# Mutating a nanobody against a probable 2-phosphosulfolactate phosphatase

The target, a probable 2-phosphosulfolactate phosphatase: MAPRIHMLTFLEGARAAVGAAVVIDVFRAFSLVPWALMRGARCVVPVRTEAEALDFRRRFPDVLLAGEREGKPLAGFDFGNSPTAIRGADLSGRVLIHRTSAGTQGLLAAIEAGAEPVLAGSFLTAGATVRYMNSLGVRDICLIAMGWNARDEALEDTLCADYLRARLSGEKPDFRAMRSRILDDPTGRRFFDPALPWFPEEDFDACIDLDLLDAAIIAVRDENYGIRLEAAQ

The starting nanobody: QVQLVESGGGLVQAGGSLRLSCAASGITISTFTMGWYRQAPGKERELVAGISSKGGITYYADSVKGRFTISRDNAKNTVYLQMNSLKPEDTAVYYCAAKSGTAGISYYWGQGTQVTVSS

In silico complex, binder last:
């Protein structure tokens, strides 16, 4: 029996999540997480606020902080929200605390709404996400496009949600066409604007690639960090 | 010392053409996103055109699309803006800008070149 697929958006959509949920943030929060795990991070810990991230650093001095507000790196953080910066780093054995304006807010909101499991979604893990969801036997799947600041449509998140919905329904979506649309949209053009240094052009390809990591990214409870994101086979 | 030096500006009649050049020194532009901005008197600086580090991706402000063409010659460390079918509204100081295409937050501006389009 095929599951019912709910297409939800923004923070309000995350707060309404039921069943299993995929919280989608392609530029850049949940494209960063697969790269961090591939660079050796033990896990990525989503938080809501800058203050929470700094408190984790105080309690656990060896953690790394990644975060942004409106795309800009947060003061005192080790990284912004650039997968390119993460790709160039060695995170072996480190925990990465992650605060973003949309993705981490939506992921934690879906957990609070009672969705179980909750996954972090992007194109980079799309195939593994579909495989993981199909293995669950659940009746309800929510695909939640977080958008810009968790309240405004972002084409890349909408298309990633459509990609996942199509795959879960046995269809063969056209990723190359989706990539072209994202590139031509204002959301993709930020990476090619010389006045926006926190959107390096390499981040576009670091985010808009298919199935880079063959693992779903799941949220699990952690005694020390509350919630951690990790790879699931 | 990084420098971006624009040239090719000047006075031109409406309907005419100009080609701007931006010569870079102190950086090798092959790993930089390059672009052109402009600022008219009393207005904010606006993005005109951008081009990826390898040249395969370009974009243009709607107001110049179809009339302006950005290009780059990485071997000469230079970026160009071909401006055709110029209008009085294109009158501005044109600035070259460079942004690291990688994880660095390095970016640079040129001093600007005046373009004046008369009726």
């Amino acid at each position: 029996m095929a599951p019912r697929i709910h297409m939800l958006t923004f923070l309000e959509g995350a707060r309404a999540a039921v069943g299993a949920a995929v919280v989608i943030d392609v530029f850049r929060a949940f494209s960063l997480v697969p790269w961090a795990l591939m660079r050796g991070a033990r896990c990525v810990v989503p938080v809501r606020t800058e203050a929470e991230a700094l408190d984790f650093r105080r309690r656990f001095p060896d953690v790394l902080l990644a975060g942004e507000r409106e795309g800009k790196p947060l003061a005192g953080f080790d990284f912004g929200n650039s997968p390119t910066a993460i790709r160039g780093a060695d995170l072996s054995g480190r925990v990465l605390i992650h605060r973003t304006s949309a993705g981490t807010q939506g992921l934690l909101a879906a957990i609070e709404a009672g969705a179980e499991p909750v996954l972090a979604g992007s194109f980079l893990t799309a195939g593994a996400t579909v495989r993981y969801m199909n293995s669950l036997g659940v009746r309800d799947i929510c695909l939640i496009a977080m958008g810009w600041n968790a309240r405004d449509e972002a084409l890349e998140d909408t298309l990633c949600a459509d990609y996942l919905r199509a795959r879960l329904s046995g269809e063969k979506p056209d990723f190359r066409a989706m990539r072209s649309r994202i590139l031509d949209d204002p959301t993709g053009r930020r990476f090619f604007d010389p006045a926006l240094p926190w959107f390096p052009e390499e981040d576009f390809d670091a985010c808009i690639d298919l199935d880079l990591l063959d693992a779903a990214i799941i949220a699990v409870r952690d005694e020390n960090y509350g919630i951690r994101l990790e790879a699931a086979q | 010392q990084v420098q971006l030096v624009e040239s090719g500006g000047g006075l031109v009649q409406a309907g005419g053409s100009l080609r701007l050049s931006c010569a870079a020194s102190g950086i090798t532009i092959s790993t930089f996103t390059m672009g052109w901005y402009r600022q008219a008197p009393g207005k904010e600086r606006e993005l005109v055109a951008g081009i990826s580090s390898k040249g395969g991706i370009t974009y243009y402000a709607d107001s110049v699309k179809g009339r302006f063409t950005i290009s780059r010659d990485n071997a000469k460390n230079t970026v160009y803006l071909q401006m055709n079918s110029l209008k009085p509204e294109d009158t501005a100081v044109y600035y070259c800008a460079a942004k690291s295409g990688t994880a660095g937050i390095s970016y640079y501006w040129g001093q600007g070149t005046q373009v004046t389009v008369s009726s």

All structures and binding outcomes here are computed predictions, with no assay behind them. Numbering is sequential along each chain, not by an antibody scheme.

The site centres on a proline-rich target loop, Asp193 to Pro200, with helical Phe192 on one side and the acidic pair Glu201 and Glu202 on the other. The nanobody's CDR1 and CDR2 gather around Phe192 and hydrogen-bond to Glu201, while CDR3 and the framework residues Tyr37 and Trp109 meet the loop. Each mutant is made from, and compared with, the baseline, the best nanobody so far.

## Tyr107 to Gln

Changing Tyr107 to Gln in CDR3 is predicted to improve binding greatly, and this mutant becomes the baseline. The tyrosine simply rests against target Pro197. Glutamine keeps that contact and adds hydrogen bonds to the backbone of target Pro194 and Ala195. Their side chains offer nothing polar, so an amide that reaches the main chain probably suits them better.

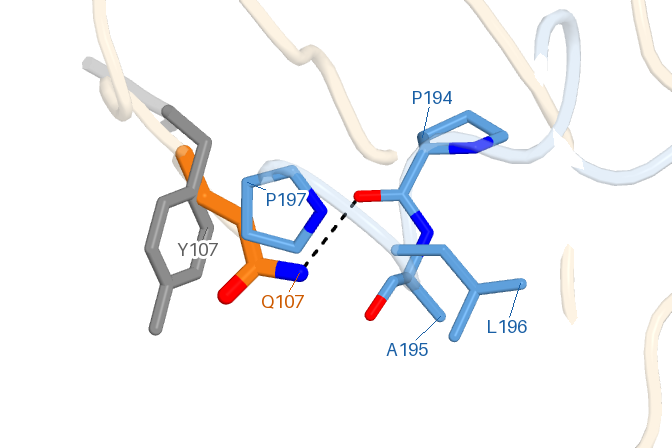
Tyr107 to Gln, with the old side chain gray, the new one orange and target Pro194 to Pro197 blue. In every panel, a dashed line is a polar contact in that particular model; the description keeps to bonds found in a majority of the models.

## Thr33 to Glu

Thr33 to Glu, in CDR1, is predicted to impair binding severely. Threonine touches target Phe192 and hydrogen-bonds to target Glu201. The mutant cannot be placed reliably, but a longer, negative side chain would plausibly crowd this spot and repel Glu201.

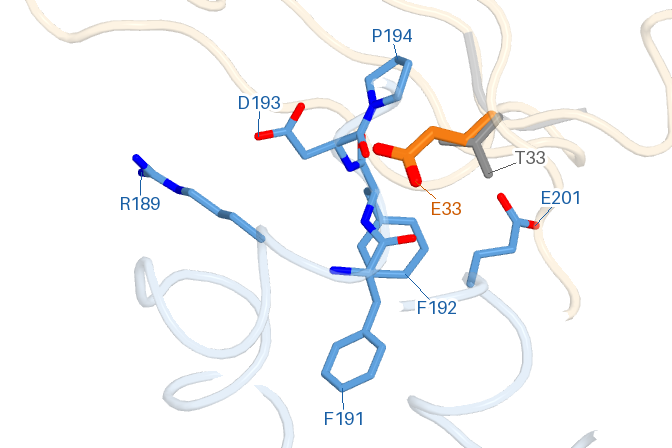
Thr33 to Glu, laid onto the baseline pose near target Phe192, Asp193 and Glu201.

## Gly101 to Ala

In CDR3, Gly101 to Ala is predicted to improve binding and is carried forward. The main-chain hydrogen bonds to target Glu201 and Glu202 persist, and the new methyl lies against Glu201. Alanine may also stiffen the loop. Elsewhere, binder Tyr59 switches its hydrogen bond from the backbone of target Phe192 to that of Leu183.

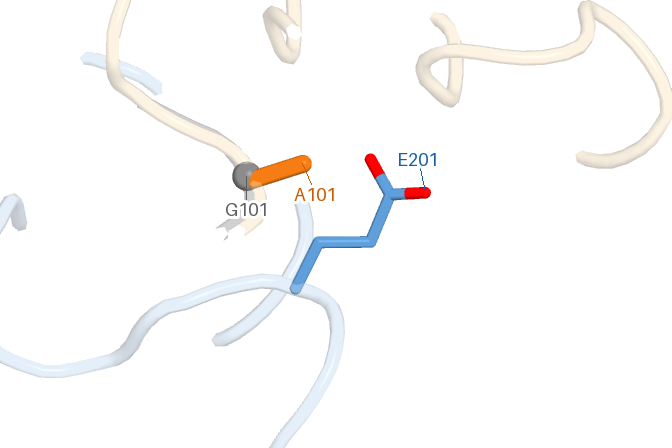
Gly101 to Ala beside target Glu201.

## Gly50 to Lys

Replacing Gly50 with Lys is predicted to impair binding sharply. This CDR2 glycine only grazes target Phe192, and the mutant yields no trustworthy complex. There is probably no room for a long, charged side chain.

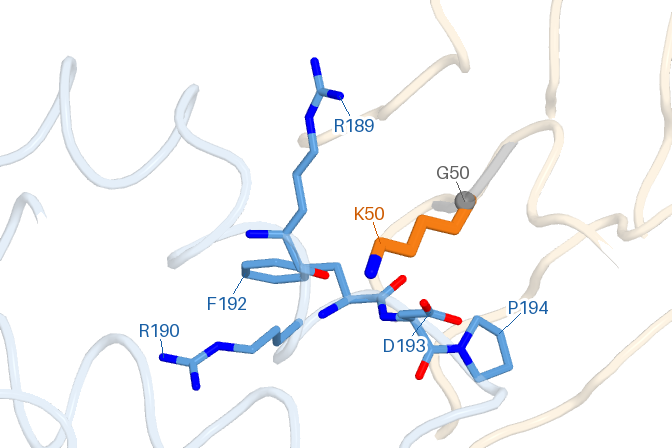
Gly50 to Lys, superimposed on the baseline pose near target Arg189, Phe192 and Asp193.

## Ser53 to Gly

Ser53 to Gly is predicted to impair binding. Serine holds target Glu201 through both its backbone and its hydroxyl, whereas glycine keeps only the backbone bond. Losing a donor to the carboxylate is the likely cost.

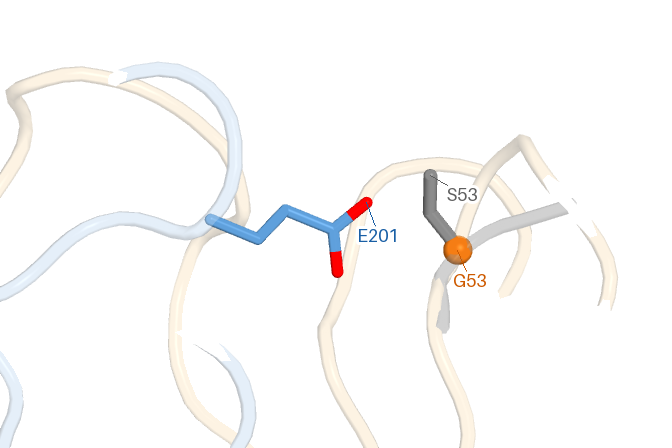
Ser53 to Gly next to target Glu201.

## Ser52 to Gln

The neighbouring mutation, Ser52 to Gln, is predicted to impair binding greatly. Both residues lie against target Phe192, and binder Leu47 even gains contacts with target Arg189 and Asp193. The contacts do not explain the loss, though the extra bulk may disturb how the nanobody sits.

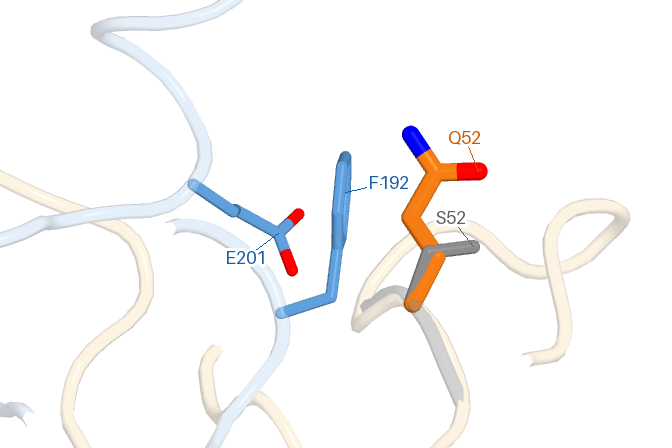
Ser52 to Gln with target Phe192 and Glu201.

## Thr33 to Phe

Thr33 to Phe is predicted to impair binding heavily, and its placement is uncertain. A phenyl ring cannot replace threonine's hydrogen bond to target Glu201 and may not fit beside target Phe192. Together with the glutamate mutant, this suggests a need for a small hydrogen-bond donor.

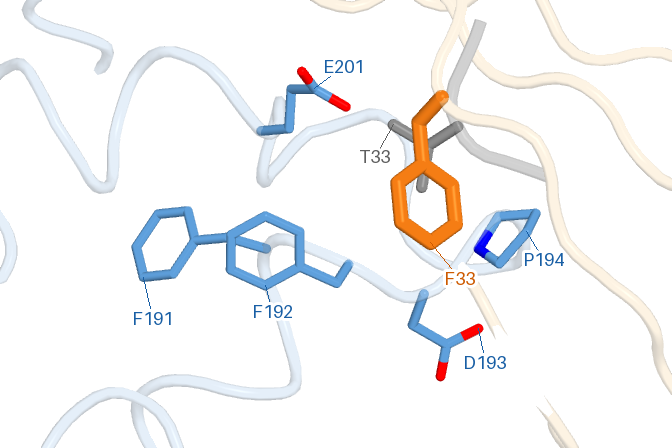
Thr33 to Phe among target Phe191 to Pro194 and Glu201.

## Ser52 to Gly

With Ser52 to Gly, predicted binding is essentially unchanged, so the baseline stands. Serine's packing against target Phe192 gives way to glancing contact with Phe192 and Glu201. That packing seems dispensable, and staying small apparently matters more here.

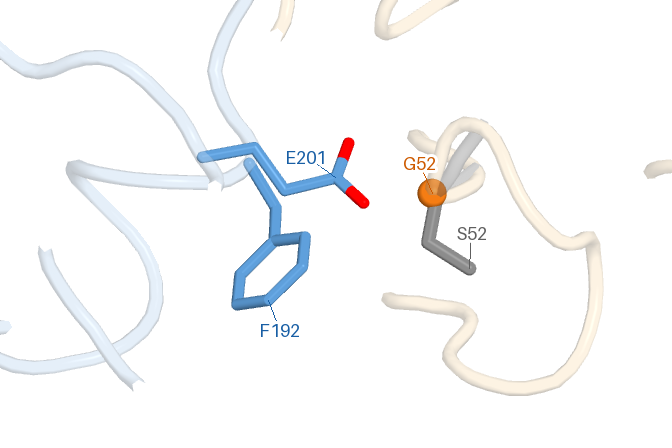
Ser52 to Gly near target Phe192 and Glu201.

## Ser53 to Gln

Ser53 to Gln makes little difference to predicted binding and is not kept. Glutamine preserves both hydrogen bonds to target Glu201, leans against it and adds a bond to target Glu202. The cost of ordering a longer side chain may cancel these gains. Serine and glutamine both supply the side-chain donor that glycine lacks.

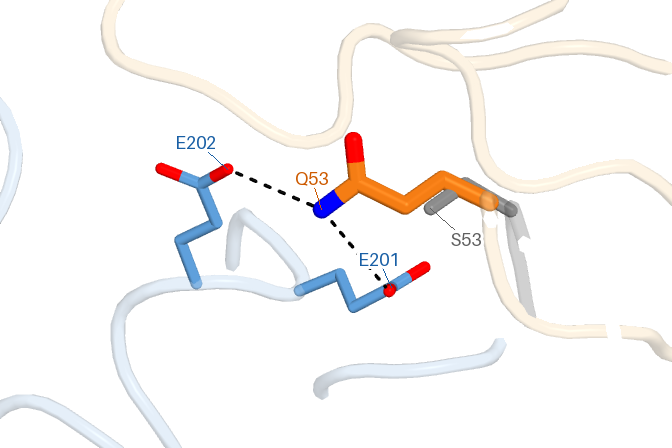
Ser53 to Gln beside target Glu201 and Glu202.

## Gly104 to Asp and Ile105 to Tyr

Together, Gly104 to Asp and Ile105 to Tyr are predicted to improve binding, and both enter the baseline. Position 104 has no persistent target contact before or after. Isoleucine touches target Pro73 and Pro197; tyrosine keeps Pro73 and trades Pro197 for Trp198 and Pro200. Meanwhile, binder Thr102 and Ala103 lose their packing against target Glu202 and Thr84, respectively. Aromatic rings pair well with proline and tryptophan, but neither mutation is tested alone, so the credit belongs to the pair.

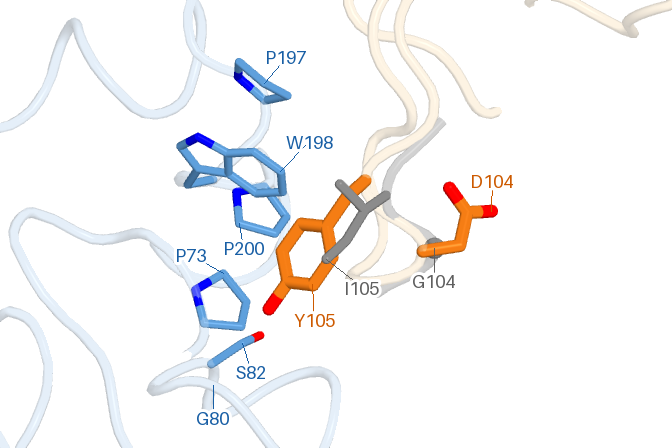
Gly104 to Asp and Ile105 to Tyr, with target Pro73, Pro197, Trp198 and Pro200.

## Lys99 to Asn

Shortening Lys99 to Asn is predicted to impair binding. This CDR3 lysine hydrogen-bonds to the target backbone at Arg190, Phe191, Asp193, Leu196 and Phe199. Asparagine retains only the Leu196 bond and contact with Pro194, probably lacking the reach and charge to engage the surrounding carbonyls. Binder Ala103 regains target Thr84, while binder Tyr105 loses target Pro200.

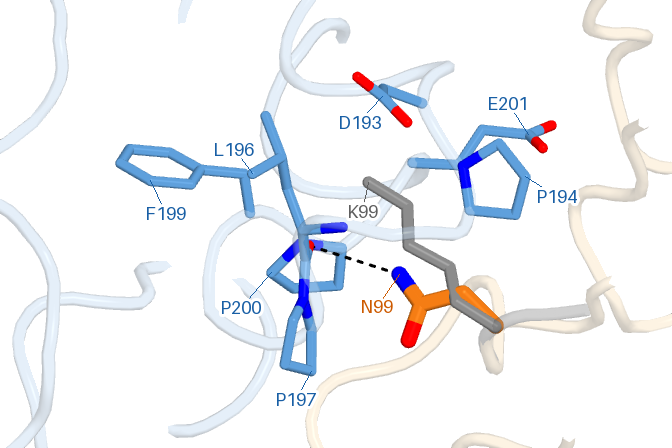
Lys99 to Asn with target Asp193, Pro194, Leu196 and Phe199.

## Ser106 to Thr

Predicted binding stays about level with Ser106 to Thr, and serine remains. Neither residue makes lasting contact with the target, so the added methyl presumably has little to act on.

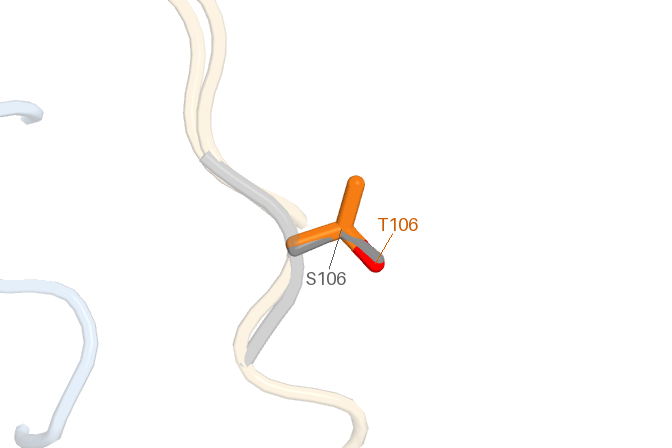
Ser106 to Thr, with no target residue close enough to draw.

## Ser100 to His

Ser100 to His also leaves predicted binding much as it is, and is not adopted. Serine brushes target Pro200 and Glu201, and histidine only Pro200. Binder Thr102 recovers its packing against target Glu202, without evident benefit.

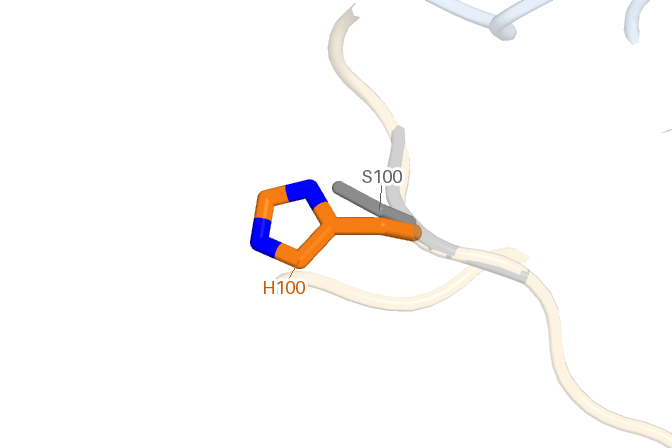
Ser100 to His, with no target residue within drawing distance.

## Ile57 to Ser

In CDR2, Ile57 to Ser is predicted to impair binding. Isoleucine spans target Leu183 and Phe192, whereas serine holds neither. The short polar side chain probably leaves this hydrophobic patch partly uncovered.

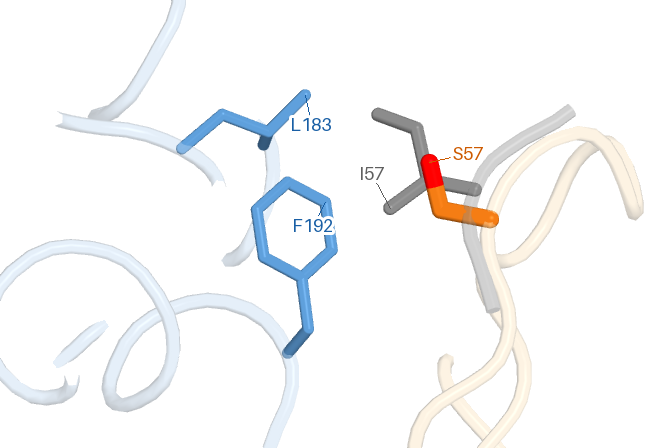
Ile57 to Ser near target Leu183 and Phe192.

## Gly35 to Asp and Tyr59 to His

Combining Gly35 to Asp with Tyr59 to His is predicted to impair binding severely, and no dependable pose emerges. In the baseline, Gly35 just reaches target Pro194, while Tyr59 lies against target Leu183, Arg189 and Phe192 and bonds to the Leu183 backbone. A buried charge at 35, a smaller ring at 59, or both could be responsible.

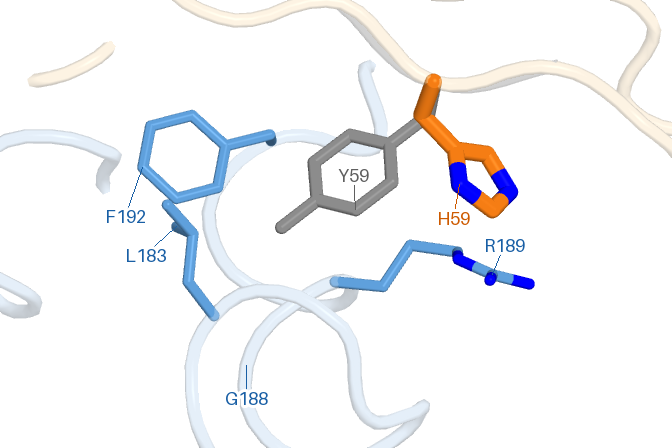
Tyr59 to His, laid onto the baseline pose near target Leu183, Arg189 and Phe192.

## Ala98 to Leu

Ala98 to Leu is predicted to impair binding greatly. Alanine has only marginal contact with target Pro194, and the mutant has no reliable placement, so contacts tell us little. Leucine may disrupt the nanobody's own packing at the base of CDR3.

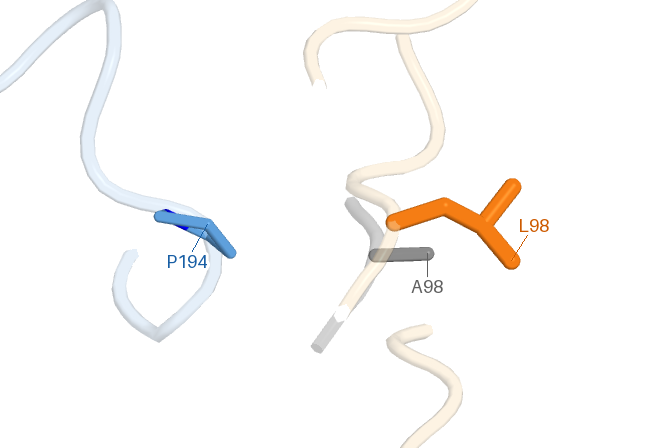
Ala98 to Leu near target Pro194.

## Gly35 to Phe and Thr102 to Arg

Gly35 to Phe with Thr102 to Arg is predicted to impair binding sharply. Position 102 only skims target Thr84, Pro200 and Glu202 in either form. The new ring at 35 meets target Phe192 and Pro194, but binder Thr33 loses Phe192, and binder Tyr37 loses its bond to target Asp193 and its packing against Ala195. The ring may be wedging its neighbours away, although an effect of the arginine cannot be excluded.

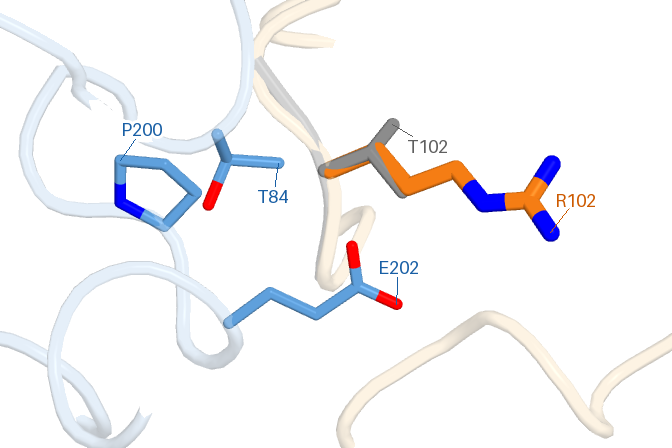
Thr102 to Arg with target Thr84, Pro200 and Glu202.

## The design with Ala101, Asp104, Tyr105 and Gln107

The best design overall: QVQLVESGGGLVQAGGSLRLSCAASGITISTFTMGWYRQAPGKERELVAGISSKGGITYYADSVKGRFTISRDNAKNTVYLQMNSLKPEDTAVYYCAAKSATADYSQYWGQGTQVTVSS

It carries Tyr107 to Gln, Gly101 to Ala, Gly104 to Asp and Ile105 to Tyr. It is predicted to bind far better than the starting nanobody, with a confidently modelled interface.

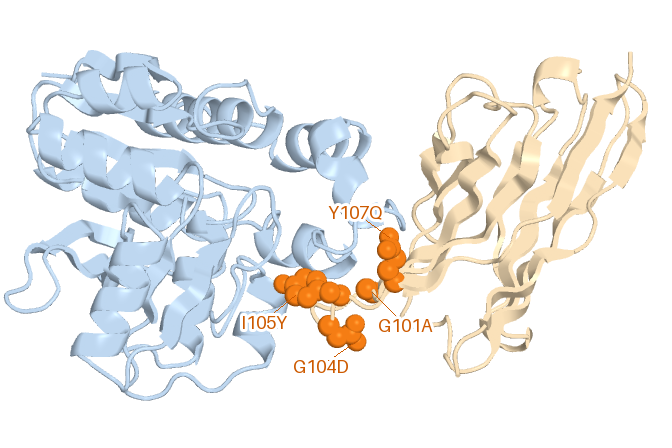
The whole final complex, with the target pale blue, the binder pale orange and the changed side chains as orange spheres.

The predictions favor a binder that hydrogen-bonds to this target's backbone. That means a long, positive Lys99 in the loop, a Gln107 amide beside target Pro194 and Ala195, and Ala101 pairing its main chain with the target's two glutamates. They also favor side-chain donors at binder positions 33 and 53 for target Glu201, and hydrophobic cover from Ile57 over target Leu183 and Phe192. Binder Tyr59 shares that patch and Tyr37 holds the target loop, though neither is tested alone. Binder Tyr105, against target Pro73, Trp198 and Pro200, is favored in combination with Asp104.

The main thing to avoid is added bulk around target Phe192 and Pro194. Every mutant that enlarges binder position 33, 50, 52 or 98 is predicted to bind far worse, as are both double mutants that replace Gly35, so these positions are best kept small.